The target is a protein of the Activator of Hsp90 ATPase 1 family, from Actinomycetes. Its site combines a helical surface with nearby strands and loops, and the binder is a nanobody.

Target sequence: MSATPGLTKDAGWELGVRRTVPVPLDAVWDYLLGDGLALWLGAAELGTRKGDAYVTGQGVRGELRSRTERVRVRLTWRPPDSTHDSTLQITVSPAATGTTIGIHQERLASAFERELMLAHWREVAERIAVALSPG

Starting nanobody: QVQLVESGGGLVQAEGSLRLSCLVSGDISGNYELGWYRQAPGKQREFVARILNGVFIKYADSVRGRFTISKDNSKKTLYLQMGSLQPEDTAVYYCRLYYEGDYWGQGTQVTVSS

A model of the two together, with the target as the first chain:
Amino acid sequence: MSATPGLTKDAGWELGVRRTVPVPLDAVWDYLLGDGLALWLGAAELGTRKGDAYVTGQGVRGELRSRTERVRVRLTWRPPDSTHDSTLQITVSPAATGTTIGIHQERLASAFERELMLAHWREVAERIAVALSPG
Amino acid sequence: QVQLVESGGGLVQAEGSLRLSCLVSGDISGNYELGWYRQAPGKQREFVARILNGVFIKYADSVRGRFTISKDNSKKTLYLQMGSLQPEDTAVYYCRLYYEGDYWGQGTQVTVSS
């Protein structure tokens, strides 16, 4: 697979979004890899081994790169209209008041793509936080 | 260059349905956002619905549950299925593409009579 000309040979654009929620880490992880998968990735069966392919019901496709339970999942990510893959990483880590969720994306093709994706992942992080709100 | 052409507007009775179409012509590669906005007389243009990368859908609260946005990639057409229409939905409906800048169609009039 390839990115747009010129960008495959340069350092790719990347972004990061973090959100801390007042929820135990195990519950956050179980949500993100369970019911919450539909929220940030789409409806899919996500494997556990490097190279396991996935395709969501909406047509996002990719491969698992790594999965460390209760820590991190890393996968390639390509929506149906995109012309290139990027790499998406979701992390959970302890925080004083709960759990910090990290969303990181790399190998974006341009500043415009980064701008668009950053707004999207901020919105996703907010939706995850709302979904995990006690009550 | 990119062009957007809306169609499907018209006059409909309250509680009726319409389907708007937006034909997207031109070359688009990479990530983009397609959506619908509307403007009633004397009001600001307001968000209705959008799809990011053909996958991630968002609706305005005022239309959630009544309107459905979708895209047919083979026809390069964005749709807005509008149900349970009310007089308050009367507006000019615009297709928007956000792709290294904003592109707007000329709009299609939707009139909902009581």

The site's helical part runs from F112 to E123, while V60 and W77 lie on strands and P79, P80 and D81 on a loop. Numbering is sequential along each chain, with no antibody scheme, and every swap is in the binder. All structures and binding outcomes here are model predictions, not experimental findings.

Should we worry that F56A, in CDR2, might wreck binding? Yes, binding is predicted to worsen greatly. The phenylalanine ring rests against the target's W77 and H120, whereas alanine only grazes H120. Removing the ring probably leaves this aromatic patch poorly covered.

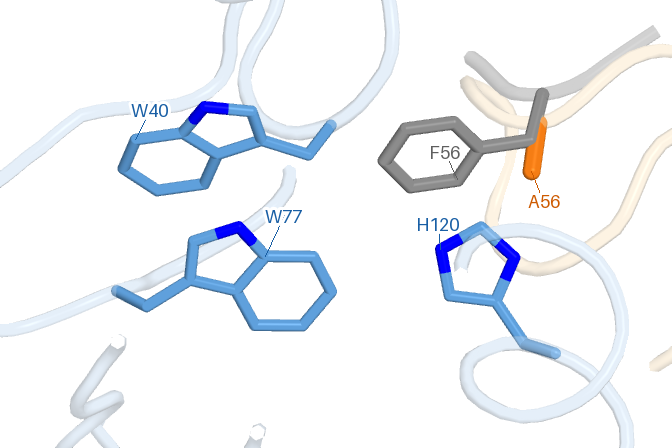
F56A beside target W40, W77 and H120, with the old side chain gray, the new one orange and target residues blue. These views use one predicted model apiece and draw its polar contacts as dashes; the description keeps to bonds found in a majority of the models.

How does Y32D, in CDR1, look for binding? Poor; predicted binding deteriorates. Tyrosine touches and hydrogen-bonds to target D81, while aspartate merely brushes target L116. Binder G30 gains a backbone hydrogen bond with D81, but binder N31 loses its bond to target E113. Another negative charge may be unwelcome near these acids.

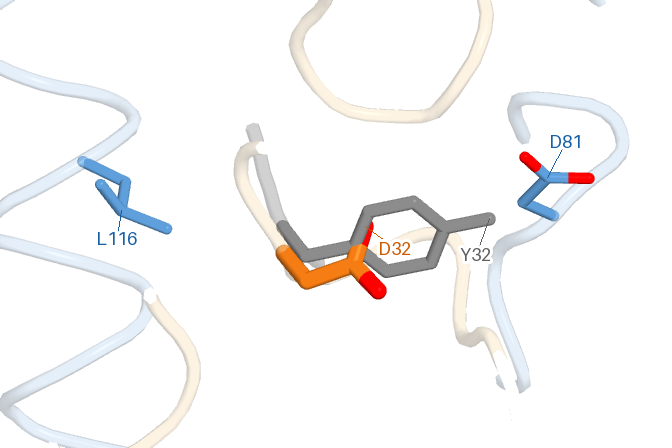
Y32D with target D81 and L116.

Would Y32F make a stronger or a weaker candidate? Neither; it is modelled as about equivalent. Phenylalanine keeps the ring against target D81 but cannot form the hydrogen bond, which suggests that the tyrosine hydroxyl adds little.

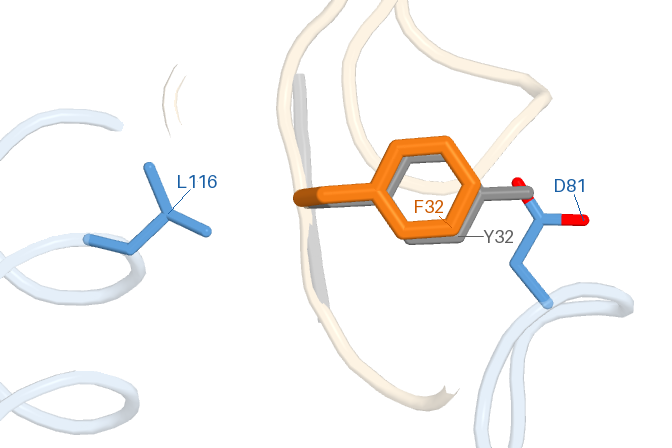
Y32F with target D81 and L116.

If the running best acquires G54Y, in CDR2, which way does binding move? Downward, the model predicts. The glycine backbone hydrogen-bonds to target D81. Tyrosine lies against target P80 and D81 but loses that bond, and the added contact apparently fails to compensate.

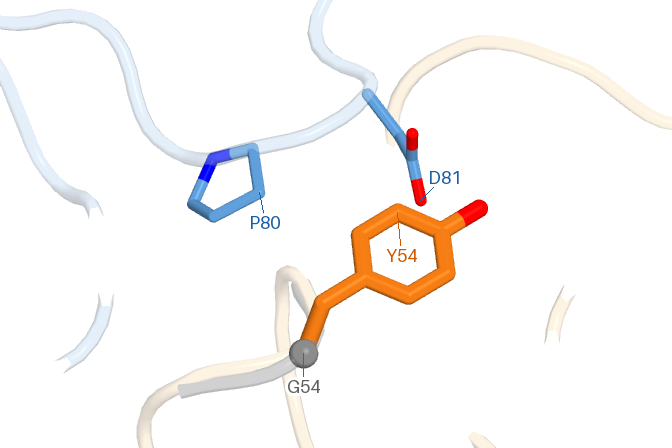
G54Y beside target P80 and D81.

How does Y98F, in CDR3, compare with the running best? It is predicted to bind more weakly. Either ring sits against target F112 and L116, but only tyrosine hydrogen-bonds to target E115. This hydroxyl seems to matter, unlike the one at binder position 32.

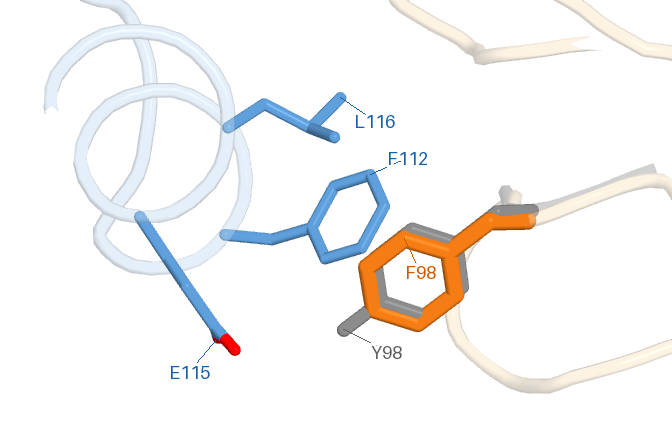
Y98F with target F112, E115 and L116.

Is N31D, in CDR1, cause for concern? Yes, binding is expected to weaken. Asparagine donates a hydrogen bond to target E113. Aspartate stays in contact but cannot donate, and the two neighbouring negative charges probably repel.

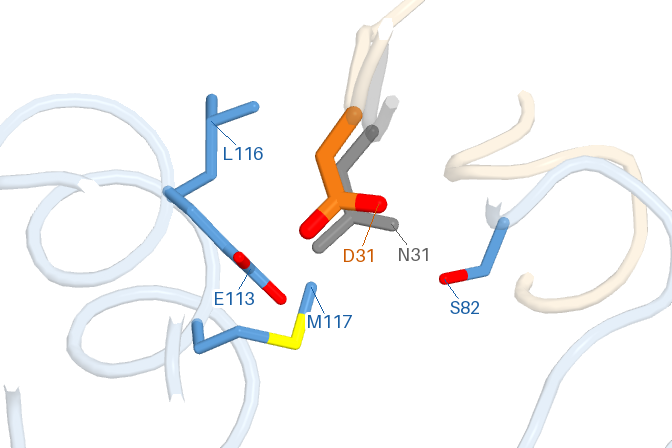
N31D among target S82, E113, L116 and M117.

What is the outlook for G101D, in CDR3? Unremarkable, with predicted binding about unchanged. Glycine only skims target F112, and aspartate makes no lasting contact, so the new charge probably lies outside the interface.

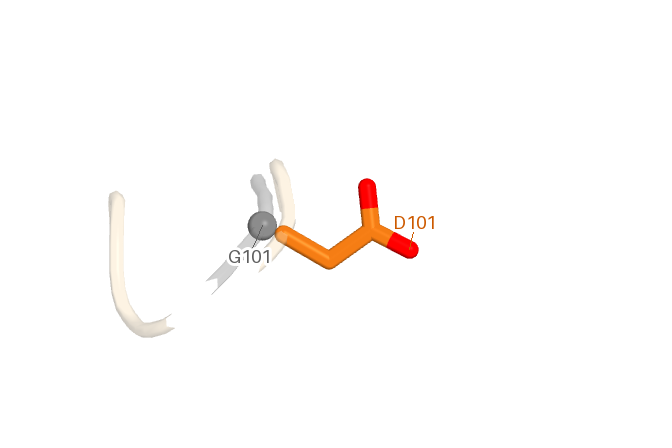
G101D, with no target residue close enough to be drawn.

Is the E100L variant, also altered in CDR3, stronger or weaker? Neither; the prediction is much the same. Both side chains lean on target F112, so the glutamate's charge seems unnecessary for this contact.

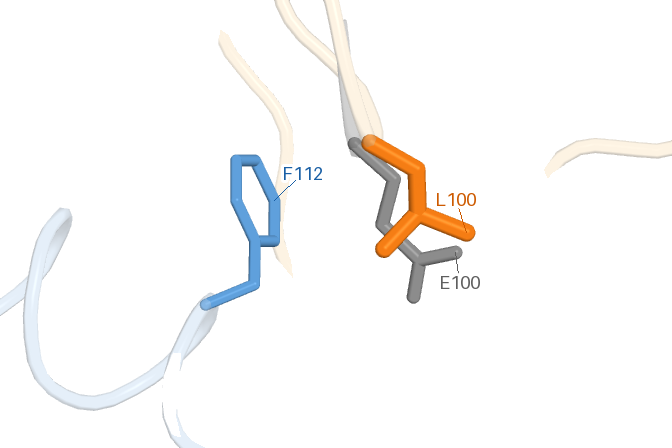
E100L beside target F112.

Suppose we introduce N53D in CDR2: where does binding go? Down, by the model's estimate. Both residues touch target P79, but binder N31 loses its hydrogen bond to target E113, and binder V55 loses contact with target V60. The new charge may unsettle the wider fit.

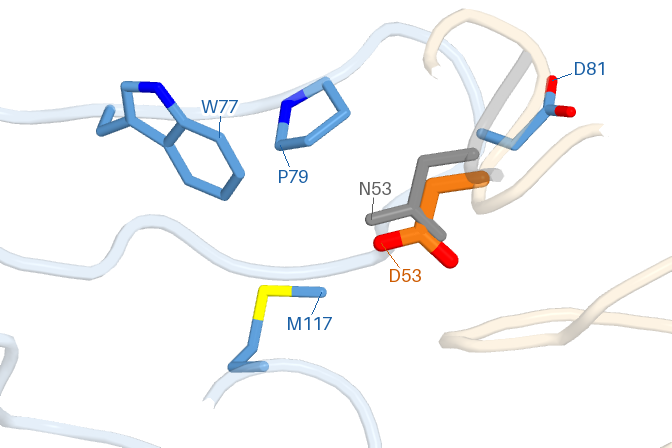
N53D among target W77, P79, D81 and M117.

How does F56I bind relative to the running best? More weakly, it is predicted. Isoleucine still meets target W77 and H120, so the contacts alone do not explain the drop. A flat ring may fit them better in this setting than a branched chain.

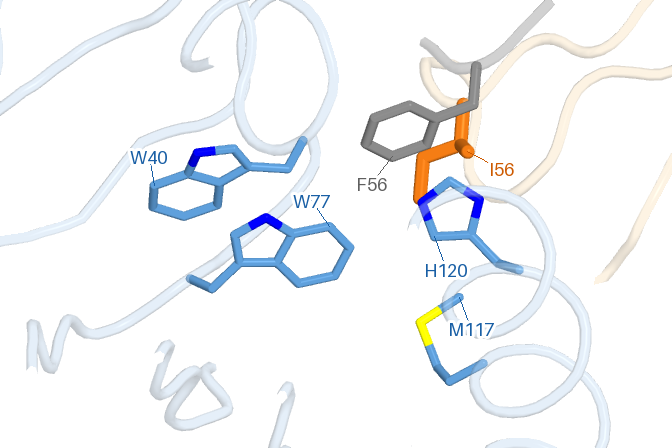
F56I with target W40, W77, M117 and H120.

Need we worry about S29T, in CDR1? No, it is predicted to leave binding about where it is. Serine and threonine both scarcely reach target T83, so the extra methyl group has little to act on.

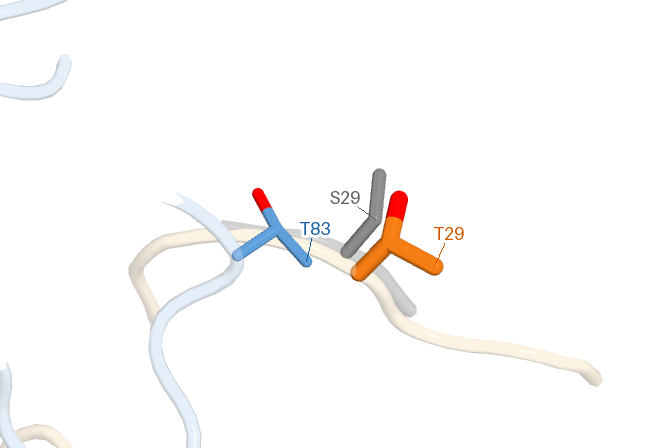
S29T near target T83.

And how does S29F look? Poor, with computed binding declining. The ring finds no stable contact in place of serine's faint touch on target T83, and binder L52 loses contact with target M117. Bulk at this edge may shift how the nanobody sits.

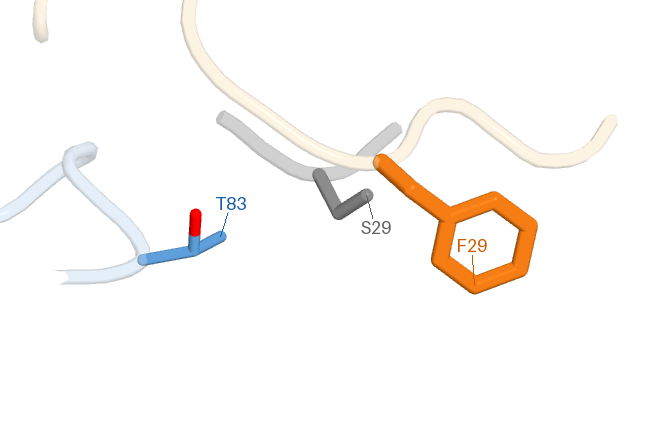
S29F near target T83.

Would G30R, in CDR1, strengthen or weaken the candidate? Weaken it, the model suggests. Glycine lightly touches target D81, S82 and T83. Arginine settles against T83, but binder N31 no longer rests on target E113, and binder Y32 loses its hydrogen bond to D81. The long side chain seems to disturb its neighbours.

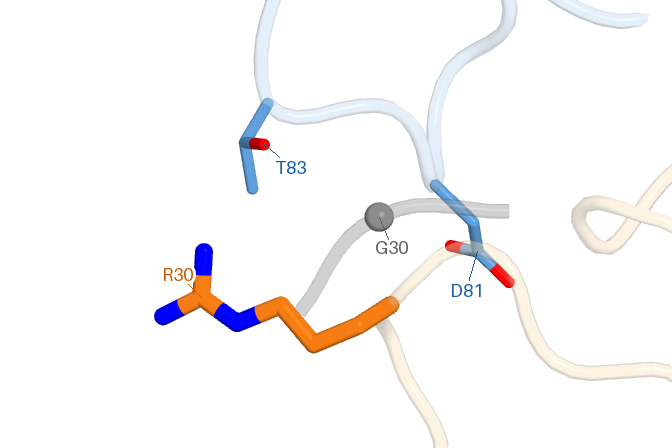
G30R with target D81 and T83.

If the running best takes on V55A, in CDR2, which way does binding move? Upward, by prediction. Valine touches target Q58, V60 and P80. Alanine keeps only P80, while binder F56 now reaches V60, so the smaller residue may give that ring room to settle. V55A is carried forward, replacing the starting design as the running best.

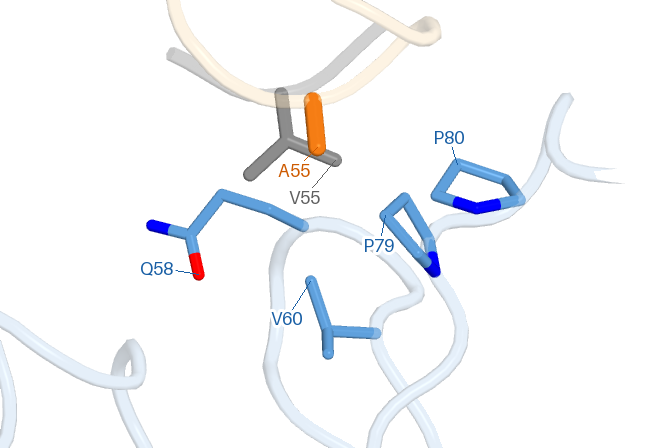
V55A among target Q58, V60, P79 and P80.

With A55 in place, how does F56I compare with the running best? It is predicted to bind about as well. Phenylalanine contacts target V60, W77, P79 and H120, and isoleucine keeps only W77 and H120. Binder A55 gains contact with target Q58, perhaps offsetting the loss. A swap's cost can depend on its neighbours, and F56 stays.

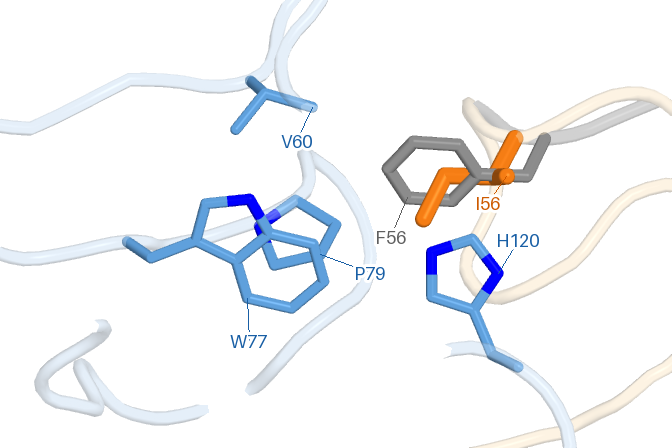
F56I with target V60, W77, P79 and H120.

Should we fear that Y32N might spoil binding? No, it is predicted to enhance it. Asparagine gives up tyrosine's contacts with target D81 and only grazes target L116. Binder G30 gains a backbone hydrogen bond with D81, and binder Y99 comes against target F112. Meanwhile, binder N31 and N53 lose their hydrogen bonds to target E113 and D81, respectively, and binder F56 leaves target P79.

The gain may come from this rearrangement as a whole. Y32D also yields the G30 bond yet fares worse, which hints that neutrality matters, although that step lacks V55A. Y32N joins V55A in the running best.

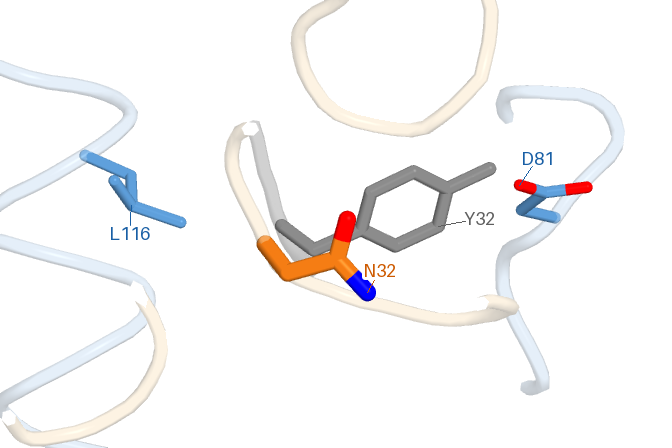
Y32N with target D81 and L116.

How does E100I look for binding? Poor; modelled binding deteriorates. Isoleucine touches target F112 just as glutamate does, so the contacts offer no explanation. Leucine is tolerated in the starting design, and the difference could reflect either side-chain shape or the changed background.

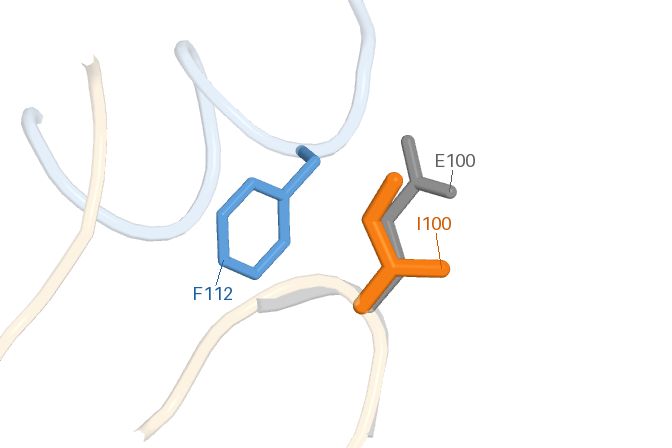
E100I beside target F112.

The best design overall is V55A+Y32N. It is predicted to bind far better than the start, with moderate confidence in the modelled interface.

Final nanobody: QVQLVESGGGLVQAEGSLRLSCLVSGDISGNNELGWYRQAPGKQREFVARILNGAFIKYADSVRGRFTISKDNSKKTLYLQMGSLQPEDTAVYYCRLYYEGDYWGQGTQVTVSS

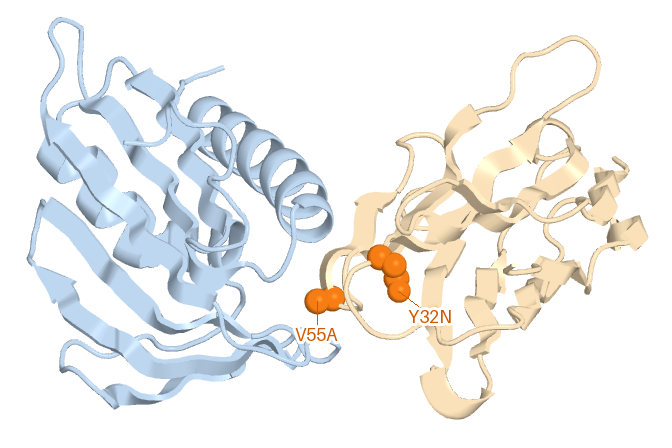
The final complex, with the target pale blue, the binder pale orange and the side chains changed by V55A+Y32N as orange spheres.

So what does this target want from a binder? The predictions favor a hydrophobic centre in CDR2, with binder L52 against target L116, M117 and H120, a small A55 against target P80, and F56 against target V60, W77 and H120. Position 56 seems to need bulk: phenylalanine serves in both settings, while isoleucine matches it only beside A55. In CDR3, binder Y98, Y99 and E100 gather on target F112, and Y98 does better with the hydroxyl that bonds to target E115.

Around these patches, the predictions favor positive charges and hydrogen-bond donors facing the target's acids. Binder R50 and K58 form salt bridges with target E123, while binder K71, N73 and the G30 backbone engage target D81, although no step tests those four side chains. At binder position 32, neutral asparagine is preferred to tyrosine when A55 is present.

The same predictions argue against aspartate at binder positions 31, 32 and 53, large side chains at 29, 30 and 54, alanine at 56 and, in the final design, isoleucine at 100.